Mutational analysis of a minibinder designed against phage baseplate assembly protein V

The target was phage baseplate assembly protein V from Bacillota, or possibly one domain of it. The binding site was largely hydrophobic, joining an N-terminal helical segment to a stretch of strands and their neighbouring loops.

Target sequence: MDIYGILNNLIRIGTISSINPNEAKARVMFEDRDNLVSKEFSLLFNRTIGIQDYAIPMAGEQVVCLLLPNGLEEGYILGSFYTKKNTPPANDENKRLIKFEDGTLIEYNKGQITIFGAKDINIVSAKVVNVSGSEGIMINGDVKVNGNIKASGRIIGGN

Starting binder, a three-helix protein of 63 residues: GYEDLSEEQFLEIAKELANHLSTPGRKEINKIIQSDKSEDEQIKEIADYAKKALLKILKKYLN

Here is the predicted structure of the unmutated complex.
């Protein structure tokens, strides 16, 4: 078998058909193989011990797979890519972002960080939460404090 | 040949290929997705790109 025949056996593109979040695995359908559905393939993560990455794809995502040449039809899912049907959430190489179905967004864009929660945003520390703005801190909305307020400057309110 | 590679070596190859496709390969894959070609042609070109990247990685392990 020549090198191109080997590569065709090792690299496949398919579509996530089902997920197993508990084991971080998924099955892939290969349309070019008569809609064959694979065994469960392992998803890859950068960190899995101590520090642990966890991001499970959805059914319908298109993925690149690397198959083991062991005759057991075992493989890895290397990552998802966008298509004409599932387009990127941005058209700007300077952005870095994570976007969720409900519109929740974590974004970096040209020095600006945006955290938008479609629901609650919870910030919790076992110790101290520090917030500093060299040009001030703006809060819009009602503020409820369960605890003390201590200010080195004036507190000004109402008329 | 490639049949002599251990499962540990294949996991390393898989990680290296995934990193390539998500970083320098991302720009190339994005160009393919933005082309006027059909979805089937785009998928074939992405597969061809991934095969070329795998070949370069395999050469490190196979001499």
């Amino acid at each position: 078998m020549d090198i191109y025949g080997i590569l065709n056996n090792l690299i496949r593109i398919g579509t996530i058909s089902s997920i197993n979040p508990n084991e971080a695995k998924a099955r892939v359908m290969f349309e070019d193989r008569d809609n064959l559905v694979s065994k469960e393939f392992s998803l890859l993560f950068n960190r899995t011990i101590g520090i642990q990455d966890y991001a499970i794809p959805m059914a319908g995502e298109q993925v690149v797979c690397l198959l083991l040449p062991n005759g057991l039809e075992e493989g890895y899912i290397l990552g998802s890519f966008y298509t004409k049907k599932n387009t990127p959430p941005a058209n700007d190489e300077n952005k870095r972002l994570i976007k969720f179905e409900d519109g929740t967004l974590i974004e970096y864009n040209k020095g600006q960080i945006t955290i938008f929660g479609a629901k609650d945003i919870n910030i919790v520390s076992a110790k101290v939460v520090n917030v500093s703005g060299s040009e001030g801190i703006m809060i819009n909305g009602d503020v409820k404090v369960n605890g003390n307020i201590k200010a080195s400057g004036r507190i000004i309110g109402g008329n | 040949g490639y049949e002599d590679l251990s499962e540990e070596q294949f996991l390393e190859i898989a990680k290296e290929l995934a990193n390539h496709l998500s970083t320098p390969g991302r720009k190339e894959i994005n160009k393919i997705i933005q082309s006027d070609k059909s979805e089937d042609e785009q998928i074939k070109e992405i597969a061809d790109y991934a095969k070329k990247a795998l070949l370069k990685i395999l050469k490190k392990y196979l001499n």

All structures were predicted, and each change in binding reflects how a model rated the variant's interface, not a measurement. Each design was compared with its parent, the best design up to that point. Mutations always refer to the binder.

With E7R/E39H/I46M/L55F, the modelled interface deteriorated sharply, and no reliable binding mode emerged. Arg7 should have relieved repulsion between Glu7 and the target's Glu74. However, the design also altered Ile46, which had lain against target Ile13 and Phe81, and Leu55, which had met target Ile3. The starting design remained the parent.

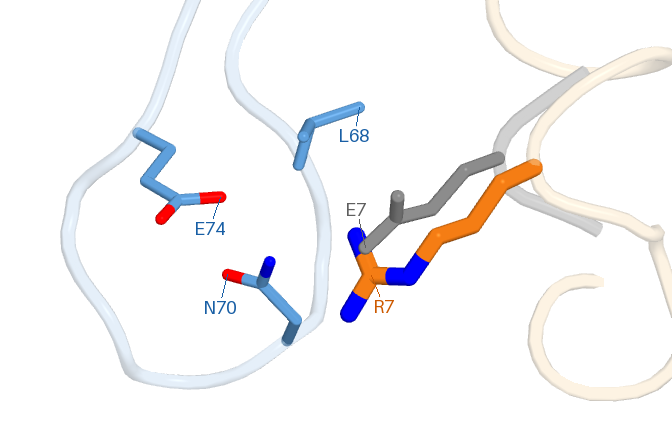
E7R overlaid on the parent's pose near target Leu68, Asn70 and Glu74, with the old side chain gray, the new one orange and target residues blue. These views use one predicted model apiece and draw its polar contacts as dashes; a bond that most other predictions lack is treated as absent in the text.

F10W/I43K improved the modelled interface and became the parent. Phe10 had touched target Leu68 and Pro69, and the larger tryptophan also reached Leu10 and Leu66, probably filling this nonpolar patch more completely. On the third helix, Lys43 kept isoleucine's contact with target Ile13 and replaced packing against Gln62 with a hydrogen bond. Either mutation could have supplied the gain.

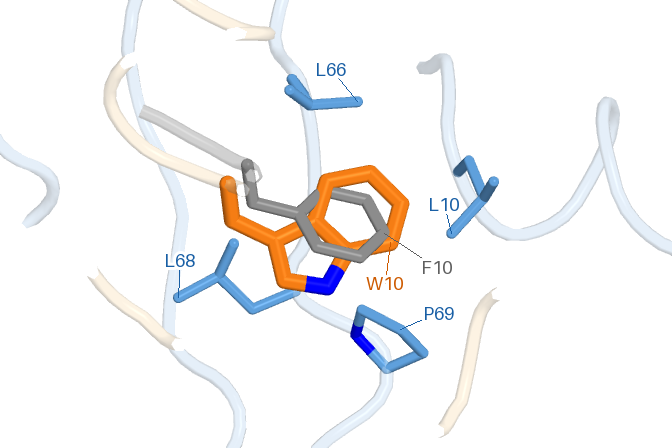
F10W among target Leu10, Leu66, Leu68 and Pro69.

E7D/L21R/E39R/L58I caused a large deterioration, leaving the binder's placement uncertain. Leu21 had rested on target Val64, a surface poorly suited to a charged arginine. The other mutated residues had made little direct contact, making position 21 a plausible but unproven cause.

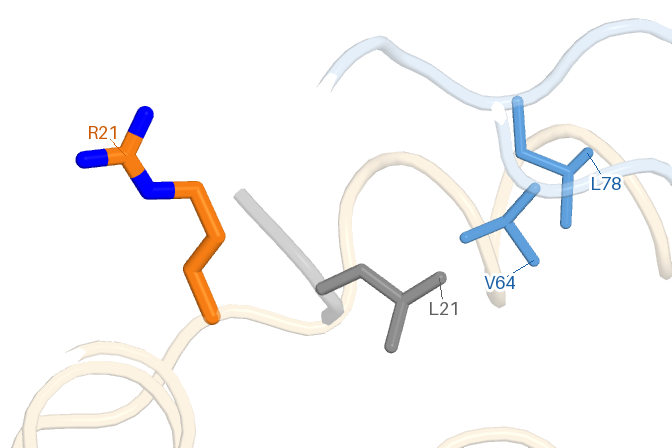
L21R overlaid on the parent's pose beside target Val64 and Leu78.

The modelled interface also deteriorated greatly with L21E/E39T/I46V/K51L, for which no pose could be trusted. Glutamate again put a charge where Leu21 had met target Val64, and valine shortened the side chain facing target Phe81. Lys51 had run along target Leu7, Asn8 and Ile11, making a hydrogen bond to Asn8 that a leucine side chain cannot form.

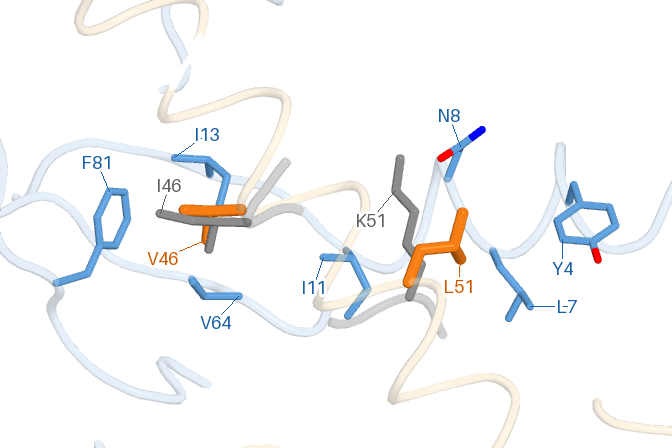
K51L and I46V with target Leu7, Asn8, Ile11, Ile13 and Phe81.

Y2H/I13Y/L21F/K43L brought a steep deterioration and no dependable pose. Phe21 was still hydrophobic, so shape may also have mattered beside target Val64. Leu43 could not hydrogen-bond to target Gln62, His2 offered a smaller, more polar ring to target Ile6 and Pro69, and Tyr13 added bulk where the binder had only grazed target Leu66.

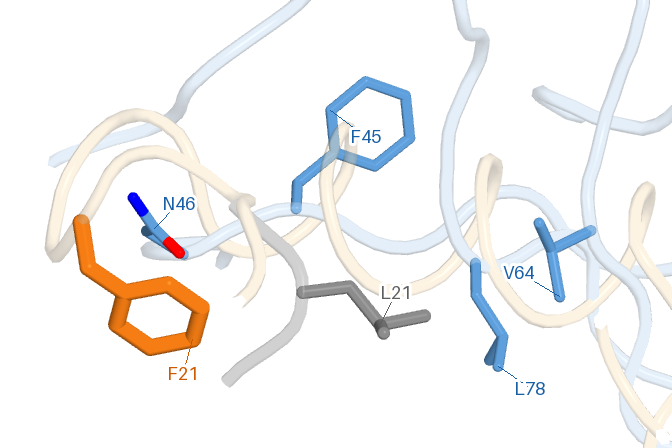
L21F overlaid on the parent's pose near target Phe45, Asn46, Val64 and Leu78.

Under W10R/L17W/K37R/S38G, the modelled interface deteriorated severely and the complex could not be modelled with confidence. Arginine introduced a charge into the hydrophobic patch that Trp10 had covered, while Trp17 may have been too bulky for leucine's place on target Leu78. Lys37 had bonded to target Lys84 through the backbone, so its side chain was a less obvious culprit.

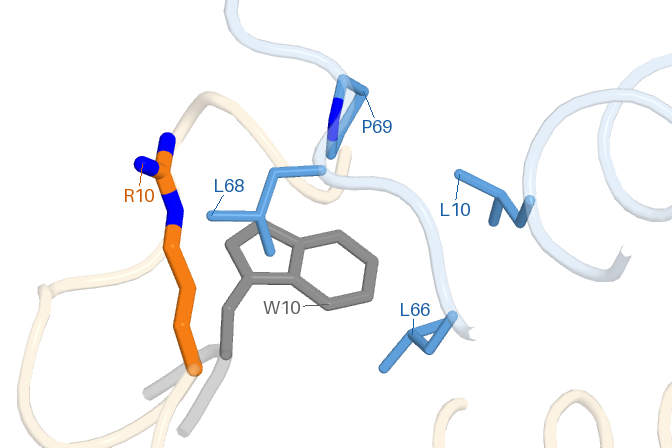
W10R overlaid on the parent's pose among target Leu10, Leu66, Leu68 and Pro69.

I29N/E39T/A47Q/K51E made the modelled interface deteriorate markedly. Glu51 still lay along target Leu7, Asn8 and Ile11 but lacked the hydrogen bond to Asn8, and Asn29 gave up a faint contact with target Phe81. Gln47 gained a hydrogen bond to the backbone of target Ile11 and Leu55 reached target Leu7, but these additions evidently did not compensate.

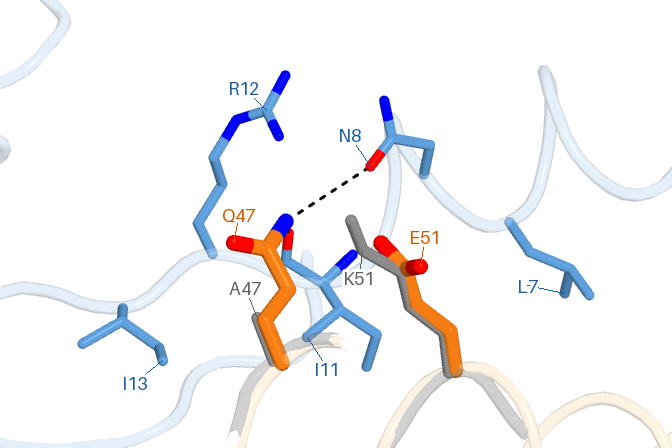
K51E and A47Q beside target Leu7, Asn8, Ile11 and Ile13.

A large deterioration followed Y2Q/W10F/L11F/L21I, with no credible pose. Phe10 had been compatible with a pose in the starting design, so that reversion alone seemed an insufficient explanation. The design also removed the ring of Tyr2 and reshaped the leucines facing target Tyr76 and Val64, suggesting that hydrophobicity was not enough along the first helix.

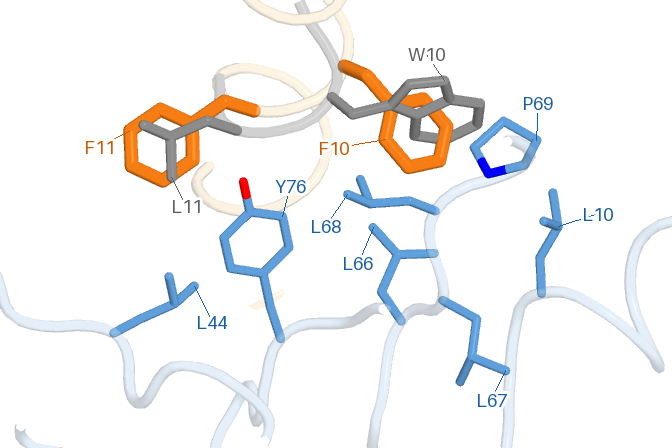
W10F and L11F near target Leu10, Leu66, Leu68, Pro69 and Tyr76.

For Y2M/K15V/S35E/S38Q, the modelled interface deteriorated. Met2 kept tyrosine's contact with target Ile6 but lost Pro69, perhaps because a flat ring stacks better on proline. Glu35 gained a backbone hydrogen bond to target Lys84, while positions 15 and 38 stayed peripheral.

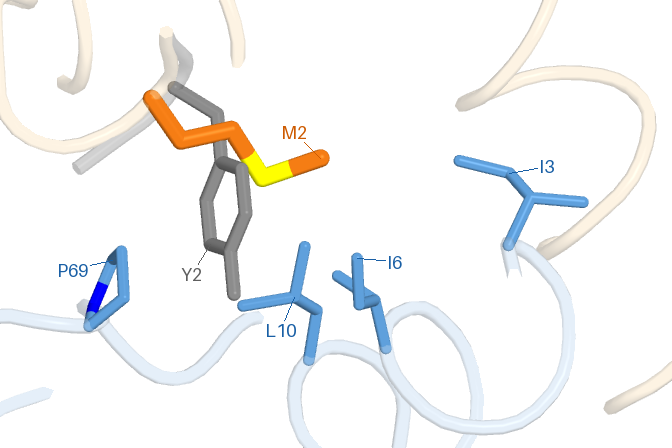
Y2M near target Ile3, Ile6, Leu10 and Pro69.

I29L/A47N likewise led to a deterioration. Asn47 touched target Ile13 as alanine had, but the binder's Ala50 lost contact with target Ile11, and Leu29 no longer brushed Phe81. The larger, polar asparagine may have unsettled the third helix, despite a new salt bridge between Glu39 and target Lys85.

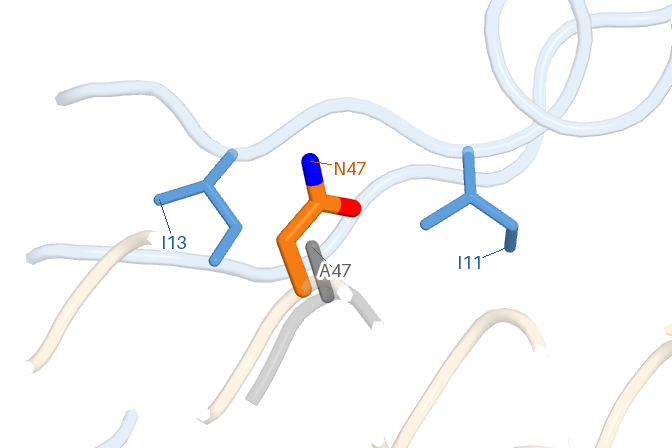
A47N beside target Ile11 and Ile13.

The modelled interface deteriorated drastically with Q9K/L11K/Q42K/K43I, and the binder found no well-defined position. Lys11 placed a charge where leucine had lain on target Tyr76, and Lys42 may have been repelled by target Lys84. Returning to Ile43 removed the group that had hydrogen-bonded to target Gln62, although the starting design had docked without it.

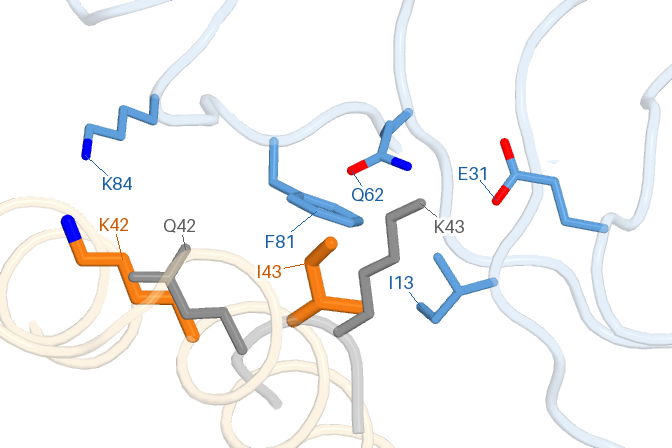
K43I and Q42K near target Ile13, Glu31, Gln62, Phe81 and Lys84.

With E7D/I33T/Q34S/K60R, the modelled interface improved, and this design became the parent. The shorter Asp7 grazed target Asn70 and no longer sat close to Glu74, which plausibly eased repulsion. Thr33 kept only Tyr82 from isoleucine's contacts with target Phe81, Tyr82 and Thr83, and positions 34 and 60 made no lasting contact, so the contacts explained the gain only in part. In this parent, Lys43 also formed a salt bridge with target Glu31, and Leu21 touched Leu78 as well as Val64.

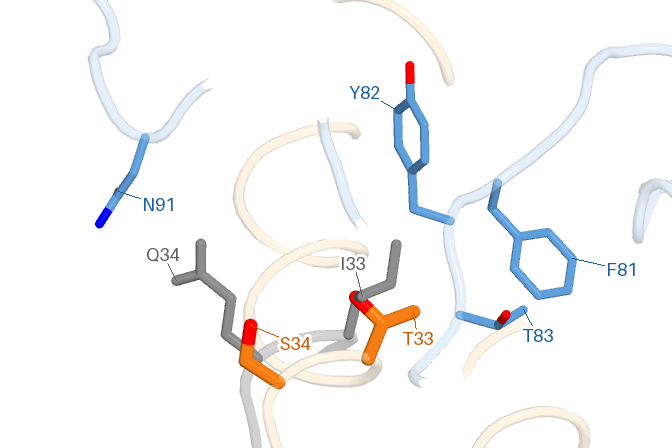
I33T and Q34S near target Phe81, Tyr82 and Thr83.

W10Y/E39R/A47M/K51R produced a pronounced deterioration. Arg51 kept lysine's contacts and added a hydrogen bond to the backbone of target Ile11, and Arg39 bonded to target Gln62. Yet Tyr10 failed to reach target Leu10 and Leu66, Leu21 left target Leu78, and, with Met47 nearby, Ala50 again left target Ile11. The lost packing apparently outweighed the new polar bonds.

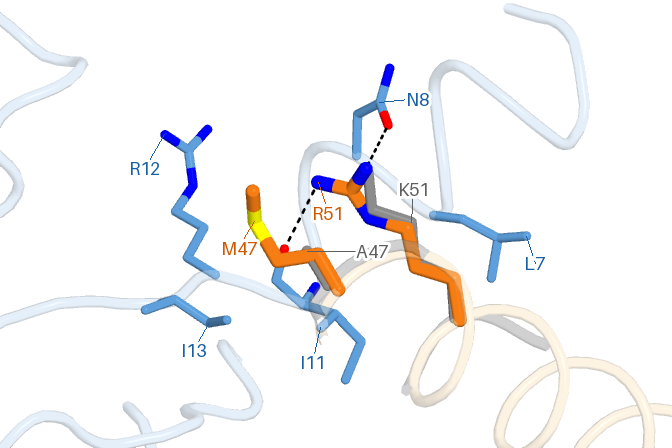
K51R and A47M beside target Leu7, Asn8, Ile11 and Ile13.

A14N/A18M/L21Y/K51N made the modelled interface deteriorate heavily, with no convincing pose. Ala14, Ala18 and Leu21 had held the first helix close to target Tyr76, Leu78 and Val64, and enlarging them together may have forced it away. Asn51 was probably too short to reproduce lysine's contacts.

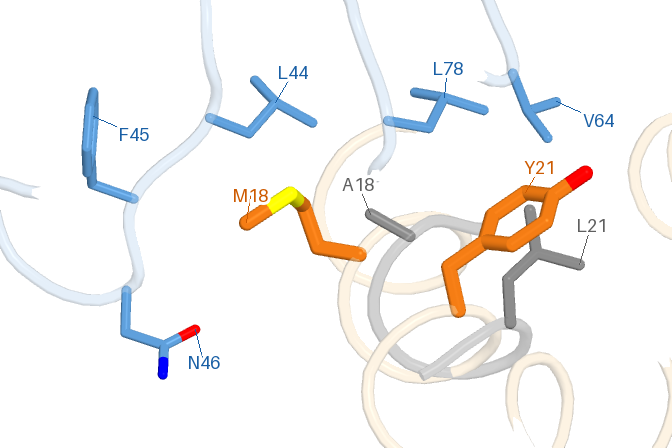
A18M and L21Y overlaid on the parent's pose near target Leu44, Val64 and Leu78.

A18W/I29V/K43S/I46M resulted in a major deterioration. Trp18 extended alanine's contact with target Leu78 to Leu44 and Asn46 and bonded to the Leu78 backbone, while Met46 gained target Ile13. However, Leu21 lost target Val64 and Leu54 lost target Leu66, as though the added bulk had shifted the binder. Ser43 still bonded to target Gln62 but lost Ile13 and the salt bridge to Glu31.

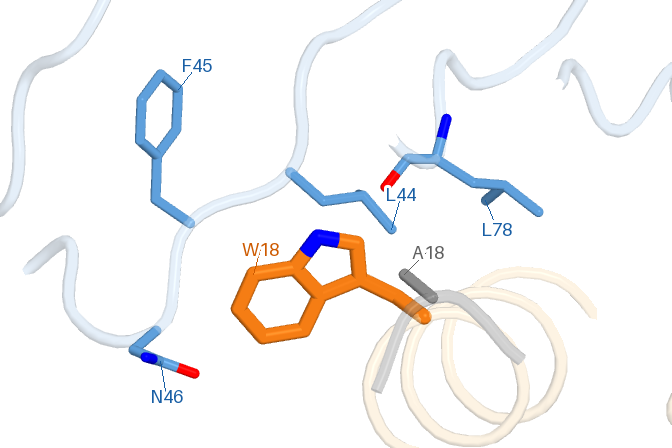
A18W beside target Leu44, Phe45, Asn46 and Leu78.

The modelled interface deteriorated strongly with K43S/L54F. Ser43 only skimmed target Ile13 and Gln62, making neither of lysine's polar bonds. Phe54 kept leucine's contacts with target Leu7, Leu10, Ile11 and Leu66, but Ala50 lost target Ile11, possibly through crowding. The two effects could not be separated.

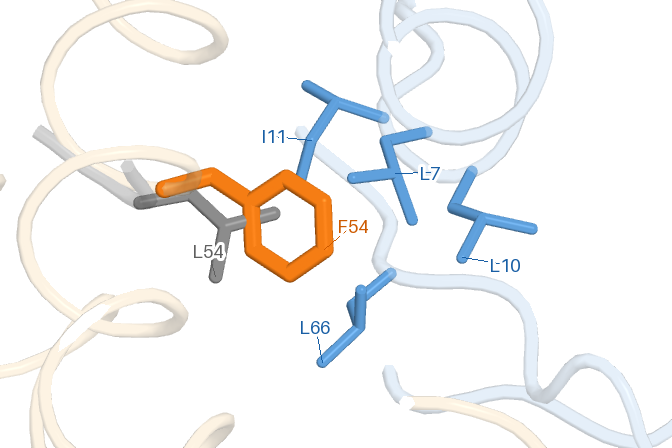
L54F among target Leu7, Leu10, Ile11 and Leu66.

The best design therefore carried E7D/F10W/I33T/Q34S/I43K/K60R. Its interface was confidently predicted and greatly improved over that of the starting design.

Final sequence: GYEDLSDEQWLEIAKELANHLSTPGRKEINKITSSDKSEDEQKKEIADYAKKALLKILKRYLN

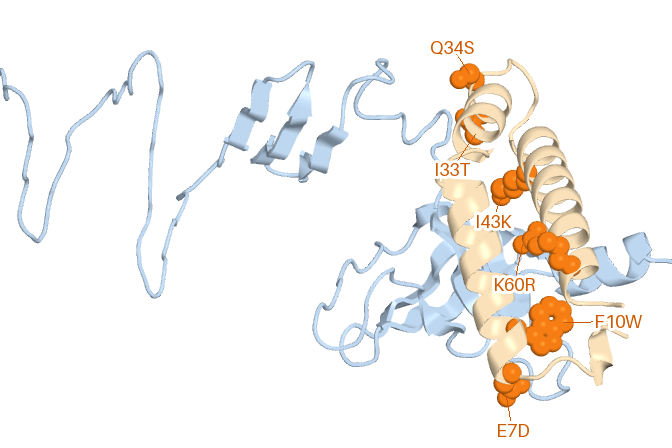
The final complex, with the target pale blue, the binder pale orange and side chains that differ from the start as orange spheres.

Since mutations always came in groups, preferences at single positions remain inferences. On the first helix, the predictions favored tryptophan at position 10 against target Leu10, Leu66, Leu68 and Pro69, with leucines at 11, 17 and 21 and small alanines at 14 and 18 over target Tyr76, Leu78 and Val64. In the preceding loop, tyrosine suited position 2, beside target Ile6 and Pro69.

On the third helix, they favored alanines at 47 and 50 against target Ile13 and Ile11, and aliphatic side chains at 46, 54 and 55. Lysines suited positions 43 and 51, where a long chain could lie on hydrophobic surface while its amine reached target Gln62 and Glu31, or Asn8. The predictions argued against replacing Leu21, putting charge on the hydrophobic patches, enlarging the interface alanines, and trading close packing for extra hydrogen bonds.